# A minibinder against an AraC-family transcriptional regulator

The surface this binder covers is largely hydrophobic: a face of β-strands bearing leucine, isoleucine and aromatic side chains, with a helical segment beside it and charged residues along its border. It belongs to an AraC-family transcriptional regulator from Vibrionaceae, and the sequence used may represent a single domain.

Target sequence: MKAQFEKVEYAQDSSWQLLIRRLESIPFEWHFHPEFELTLTLNSAGERYIGDTISEYGDYDLVLLGPNIPHTWQSRTSLDSGLEQRVYVLWFDMQWIQEVARLFPECRSVLPC

Starting binder, 63 residues: MKTFRTERRRILAEEFERLVEEYEEEEEEEEEEEEERRRLEREYMQMLALIVRMIMEEIKSSQ

Folding the sequences together gives this model.
């Protein structure tokens, strides 16, 4: 299985972007990108594929990904069939992490540099 | 890549959900004014950065 490069489009010179998806199901889309990713998957259960690991997930699945790790979620079902599945994705880069360390210097030891 | 196990991680997930939904609602209201949109983006960047820091600290403390 080959991962595809995903180009994250920046509408401005921002160091972060937010993607909000509302879907009947989450399709298998195996890809990677250089940005960090914080993803929250809601009203969904299925399997997630991260690197060489496959895991089951359910509601409120919160995952933090580092750069260039191939990944996808694939839903098997919604948890409430009357509602859409939701995927909230925050993409950010190293500049954004450095700005976070500048704003909150007490947390510099957790900065991934 | 593990599901976060603690009640604290669930609380952080719920807070992230709340911030995203508030941002979406406010962005829809401010869509027609570029200056207000930039102000909204900056305000939420700071709140989202705090959430990411808390998540990173939770990961570190669970090692």
């Amino acid at each position: 299985m080959k991962a595809q490069f995903e180009k994250v489009e920046y509408a401005q010179d921002s160091s972060w972007q937010l993607l909000i998806r509302r879907l009947e199901s989450i399709p298998f889309e195996w890809h990677f990108h250089p940005e960090f990713e914080l993803t929250l998957t809601l009203n969904s259960a299925g399997e997630r594929y991260i690197g060489d690991t496959i895991s089951e997930y359910g509601d409120y699945d919160l995952v933090l990904l580092g750069p260039n790790i191939p990944h996808t979620w694939q839903s098997r079902t919604s948890l409430d069939s009357g509602l859409e599945q939701r995927v909230y994705v925050l993409w950010f880069d190293m500049q954004w992490i450095q700005e976070v360390a500048r704003l909150f210097p007490e947390c510099r030891s957790v900065l991934p540099c | 890549m593990k599901t976060f196990r603690t009640e604290r991680r669930r609380i952080l997930a719920e807070e992230f959900e709340r911030l995203v939904e508030e941002y979406e609602e406010e962005e829809e209201e401010e869509e027609e004014e570029e200056e207000e949109r930039r102000r909204l983006e900056r305000e939420y960047m700071q709140m989202l950065a705090l959430i990411v820091r808390m998540i990173m600290e939770e990961i570190k403390s669970s090692q």

All structures and binding effects described here are computed, and none has been measured.

The starting binder lays two helices across this surface. In helix 1, F16 rests among the target's L38, L40, Y88 and L90, while E17, E21 and E24 form salt bridges with the target's R86 and R22. In helix 2, M45, L48, A49 and V52 cover a patch that includes the target's W16, F92 and W96. Each candidate is made from the running best and compared with it.

## T3→Y + F16→M

With T3→Y + F16→M, the binder is less likely to bind, by the model. No reliable placement emerges, so the new contacts are unknown. The binder's T3 only grazes the target's R48 from a loop, whereas its F16 sits against the target's L38, L40, Y88 and L90. Replacing a rigid ring with flexible methionine could leave that hydrophobic site poorly filled, but the two mutations cannot be judged separately. The starting design remains the running best.

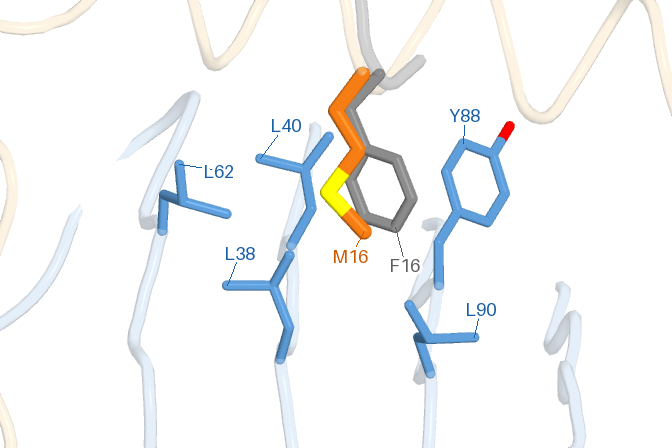
F16→M beside target residues L38, L40, L62, Y88 and L90, with the old side chain gray, the new one orange and the target's residues blue. In every panel, a dashed line is a polar contact in that particular model; the description keeps to bonds found in a majority of the models.

## E17→Q + L48→D

E17→Q + L48→D scores below the starting design, and its position on the target is uncertain. In helix 1, E17 lies against the target's L42 and Y60, with a hydrogen bond to Y60 and a salt bridge to R86. Glutamine keeps the shape but lacks the charge for that bridge. In helix 2, aspartate replaces a leucine that touches the target's W16 and L90, and burying a charge there would be costly. Either mutation could explain the decline, and neither is kept.

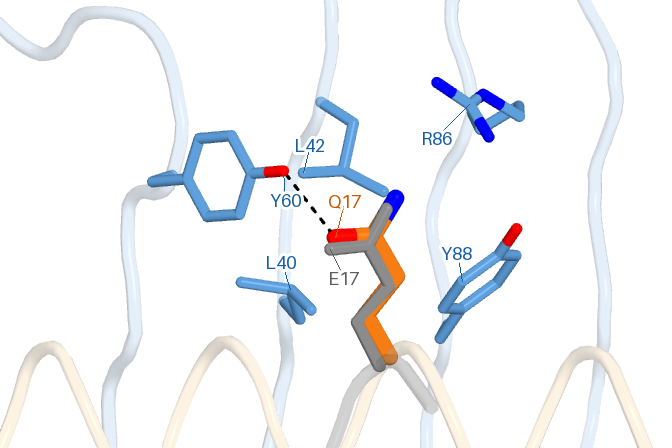
E17→Q with the target's L40, L42, Y60, R86 and Y88.

## R53→I + K60→I

The pair R53→I + K60→I leaves the modelled interaction about as strong as before. In helix 2, R53 touches the target's F104 and C107; isoleucine retains C107 and meets I97 and V100 instead of F104. The binder's I60 stays against the target's V110 but lacks the lysine's hydrogen bond to S109. The binder's V52 and M56 also pick up hydrophobic contacts. These gains may simply offset the losses, and the running best is unchanged.

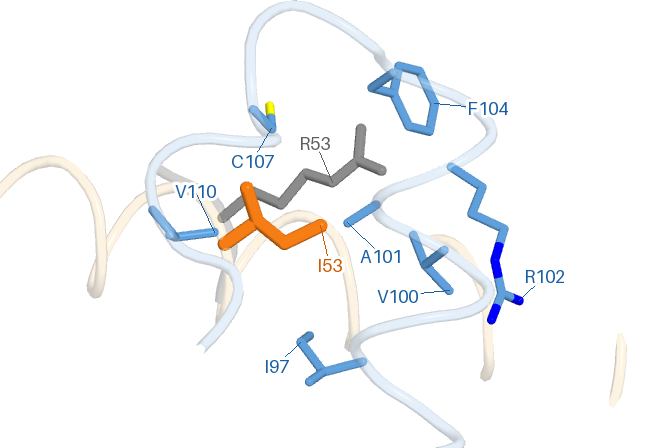
R53→I near the target's I97, V100, A101, F104, C107 and V110.

## L50→M + R53→K

L50→M + R53→K scores level with the running best. The binder's L50 only brushes the target's F104, and methionine finds no lasting partner. Lysine at 53 keeps the positive charge but trades the arginine's contacts with the target's F104 and C107 for a glancing one with V100. Since neither pair that replaces R53 has a clear cost, its original contacts appear dispensable. These mutations are not carried forward.

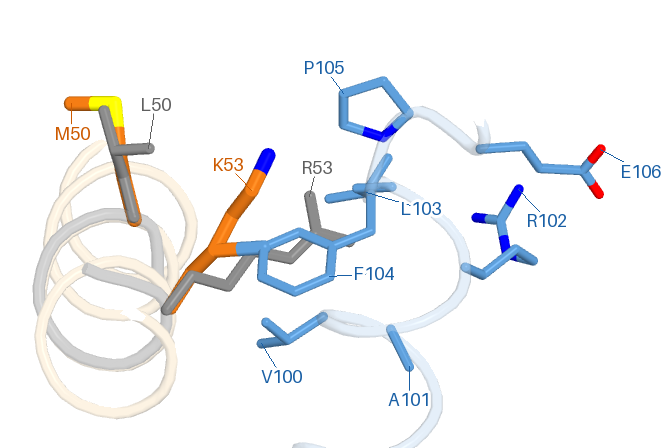
R53→K and L50→M alongside the target's stretch from V100 to E106.

## T3→P + E7→I

With T3→P + E7→I, the modelled interaction gets stronger. The binder shifts on the target, and its N-terminal segment engages. Where T3 merely skims the target's R48, P3 lies against I69 and makes a backbone hydrogen bond with G66. Where the binder's E7 has no persistent contact, I7 sits in a short strand, touching the target's L62 and hydrogen-bonding to it backbone to backbone.

Between them, the binder's F4 now reaches the target's I50, T53 and L65, while in helix 2 R53 leaves the target's F104 and C107. Proline restricts the backbone and β-branched isoleucine favors an extended chain, so together they may prepare this segment to pair with the target's strand. Their separate shares are unknown. This candidate becomes the running best.

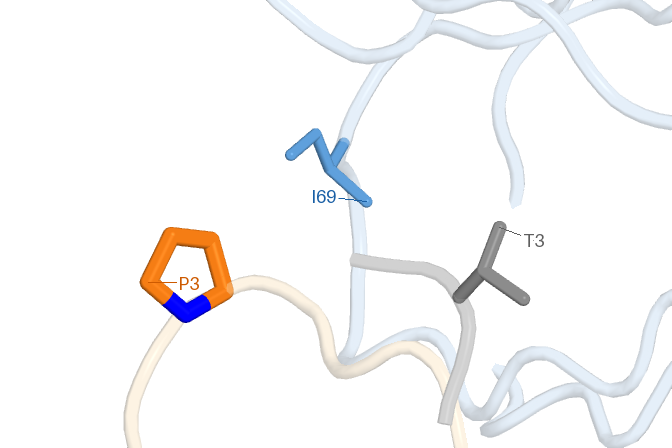
T3→P next to the target's I69, with the old binder laid onto the new pose.

## M54→Q

M54→Q makes the binder more likely to bind, by the model. The methionine, in helix 2, touches the target's L111, whereas the glutamine has no regular partner on the target. The contacts do not explain the gain, although a polar, helix-compatible residue may suit a partly exposed position. Q54 is carried forward.

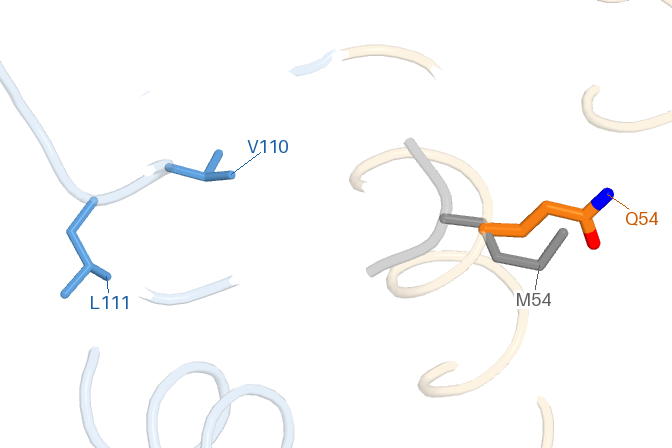
M54→Q near the target's V110 and L111.

## Y23→V

After Y23→V, the modelled interaction gets much weaker. In the running best, this helix 1 tyrosine spans the target's W16 and L18. Valine still touches L18 but no longer reaches W16. The single mutation suggests that hydrophobicity is not enough here and that the site needs the reach and broad face of a ring. Valine's poor fit to helices may add to the cost. Y23 stays.

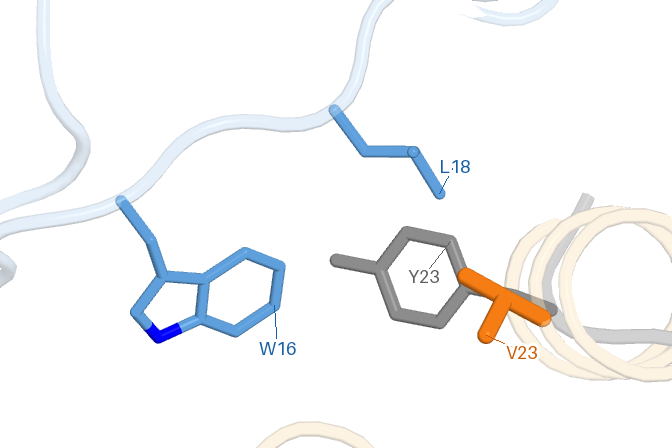
Y23→V opposite the target's W16 and L18.

## I7→L

I7→L scores below the running best. Both isomers touch the target's L62 and keep the backbone hydrogen bond with it. The visible difference is next door, where the binder's T6 still touches the target's R48 but loses its hydrogen bond to it. Leucine lacks isoleucine's β-branch and may hold the strand less well, though such similar contacts make this a tentative inference. I7 is retained.

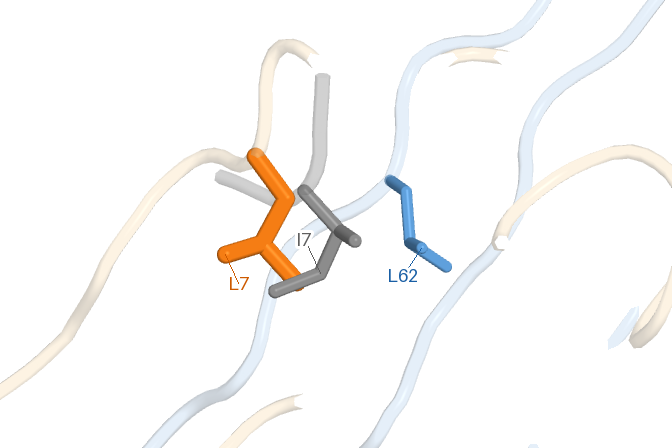
I7→L against the target's L62.

## F4→Y + Q46→L

The combination F4→Y + Q46→L is more likely to bind than the running best, by the model. In the binder's strand, tyrosine preserves the phenylalanine's contacts with the target's I50 and L65, though it no longer rests against T53. Its hydroxyl adds a polar tip that could suit the border of this hydrophobic patch.

At position 46 in helix 2, neither glutamine nor leucine holds a consistent target contact in this comparison. Farther along, the binder's R53 and K60 gain contacts with the target's C107 and V110, respectively. Helix 2 may be seated better, but neither mutation can be singled out. Both join the running best.

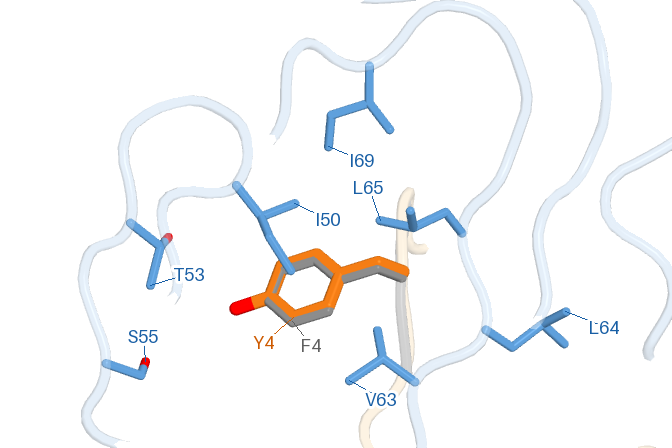
F4→Y among the target's I50, T53, S55, V63, L64, L65 and I69.

## R5→F + M45→G

R5→F + M45→G scores above the running best. Position 5 in the binder's strand makes a backbone hydrogen bond with the target's L64 whether it is arginine or phenylalanine. In helix 2, M45 touches the target's W16, W96 and E99, while glycine leaves only faint contact with the two tryptophans.

Elsewhere, the binder's I7 extends its contacts to the target's V63 and L64, and its M56 also reaches L64, although its T6 loses the hydrogen bond to the target's R48. Phenylalanine may favor the strand, or removing the methionine may let the binder settle closer. The pair does not distinguish these explanations, and both mutations are carried forward.

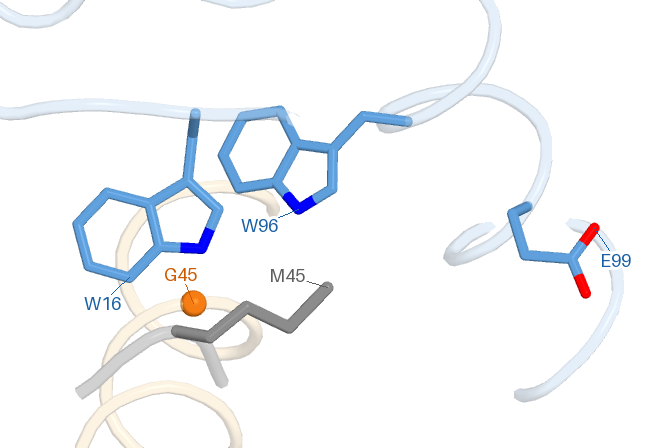
M45→G facing the target's W16, W96 and E99.

## L12→H + Y23→V

With L12→H + Y23→V, the binder is far less likely to bind, by the model. Position 12 in helix 1 only grazes the target's L62, as either leucine or histidine. V23 again keeps the target's L18 and loses W16, and the binder's E14 comes away from the target's Y60. Because Y23→V alone causes a large drop in an earlier design, it is the likelier cause; the histidine's effect is unresolved. Neither is adopted.

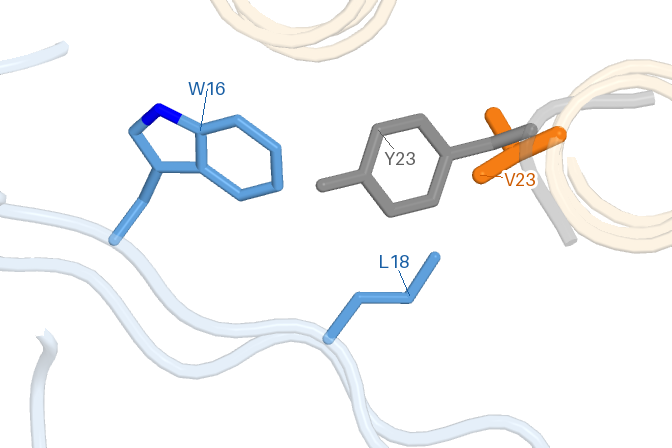
Y23→V with the target's W16 and L18.

## T6→D

T6→D brings no clear change in the modelled interaction. The threonine, in the binder's strand, lightly touches the target's R48, D61, L62 and V63. Aspartate forms a salt bridge with R48, but the binder's neighboring I7 loses its contacts with the target's V63 and L64. A surface salt bridge has to compete with water, and its benefit may only balance the lost hydrophobic contact. The running best keeps T6.

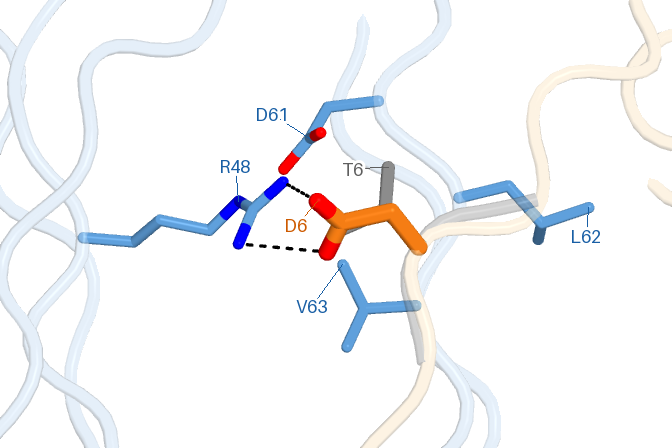
T6→D beside the target's R48, D61, L62 and V63.

## T6→D + E41→F

T6→D + E41→F scores about the same as the running best. The binder's D6 again bridges to the target's R48, now with the like charge of the target's D61 close by, and I7 again loses the target's V63 and L64. In helix 2, phenylalanine replaces a glutamate that skims the target's A11 and W16, and settles against S14 and W16. The added aromatic contact yields no net benefit in this pair, which is set aside.

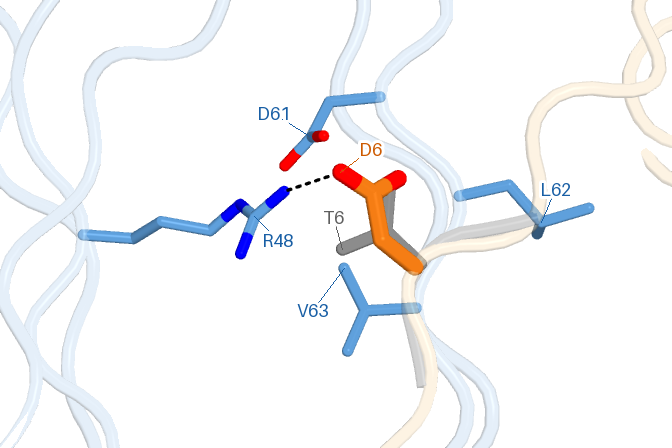
T6→D and the surrounding target residues R48, D61, L62 and V63.

## L48→V + A49→R

L48→V + A49→R makes the modelled interaction far weaker. The binder's L48 reaches the target's W16, L18, L90 and W96, while the shorter valine retains only L90 and W96. Arginine at 49 touches the target's W96 and V100, as alanine does, but brings bulk and charge to a hydrophobic spot. The binder's R53 gains the target's V100, and its F16 loses Y88, hinting that the disturbance spreads to helix 1. An underfilled site, a crowded one or both could be responsible. Neither mutation is kept.

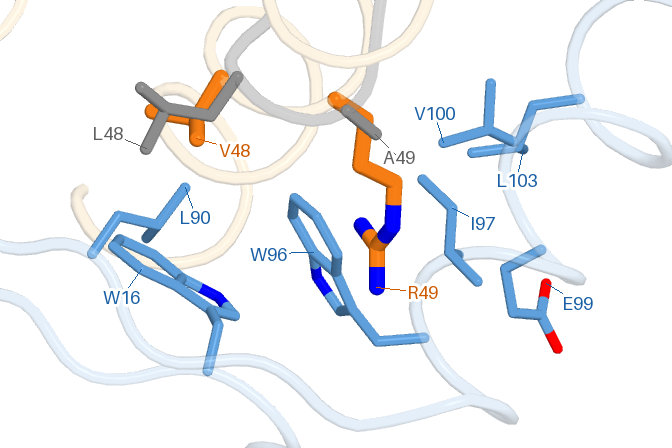
L48→V and A49→R against the target's W16, L90, W96, I97, E99, V100 and L103.

## I7→V + E15→A

For I7→V + E15→A, the model finds binding about as likely as before. The binder's V7 keeps both the backbone hydrogen bond and the side-chain contact with the target's L62, but loses V63 and L64. In helix 1, A15 brushes the target's L111, where glutamate has no stable partner. The binder's T6 regains its hydrogen bond to the target's R48, and its F16 meets L62.

Tolerance of valine, set against the earlier decline with leucine, fits a preference for β-branching at position 7, though A15 could mask a cost. The running best stands.

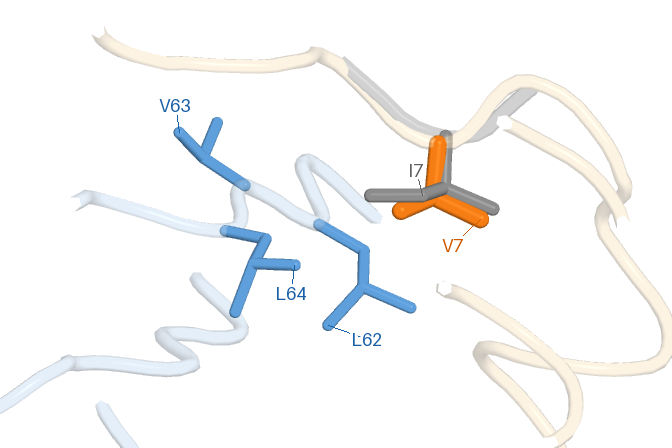
I7→V beside the target's L62, V63 and L64.

## E41→F

On its own, E41→F scores on a par with the running best. The ring again lies against the target's S14 and W16, replacing the glutamate's faint contacts with A11 and W16, and the binder's L46 gains the target's V100. With or without D6, extra contact here brings no predicted advantage, perhaps because the position is peripheral. E41 stays.

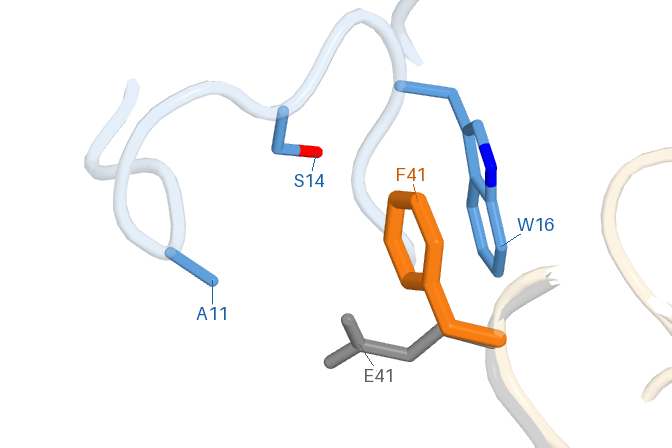
E41→F near the target's A11, S14 and W16.

## The final design

The best design overall carries T3→P + F4→Y + R5→F + E7→I + M45→G + Q46→L + M54→Q. It scores far above the starting design, and its interface is predicted with confidence. In the model of this complex, the binder's Y4 also hydrogen-bonds to the target's T53, and its L46 touches the target's F104.

Final sequence: MKPYFTIRRRILAEEFERLVEEYEEEEEEEEEEEEERRRLEREYGLMLALIVRQIMEEIKSSQ

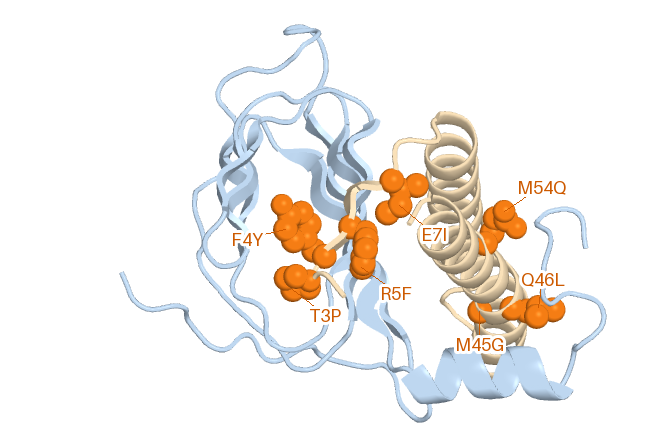
The whole final complex, with the target pale blue, the binder pale orange and the side chains that differ from the start as orange spheres.

## What this target wants from a binder

The predictions favor a short strand alongside the two helices, with binder positions 3, 5 and 7 making backbone hydrogen bonds to the target's G66, L64 and L62. The preferred segment has proline at 3, aromatics at 4 and 5, and a β-branched hydrophobic residue at 7, although only position 7 is tested alone.

In helix 1, the clearest preference is for Y23, whose ring spans the target's W16 and L18. With less direct evidence, the predictions support an aromatic at 16 for the site around the target's L38 and L90, and an acid at 17 facing its R86. In helix 2, they favor leucine at 48 and a small residue at 49 against the target's W96, with glutamine over methionine at 54. The binder's V52, I55 and M56 extend the hydrophobic face but are never varied.

The substitutions to avoid, by the model, are valine at 23, leucine at 7, and combinations that shorten L48 or put charge at 48 or 49. A new salt bridge at 6, an aromatic at 41 and added hydrophobicity at 53 and 60 bring no predicted gain.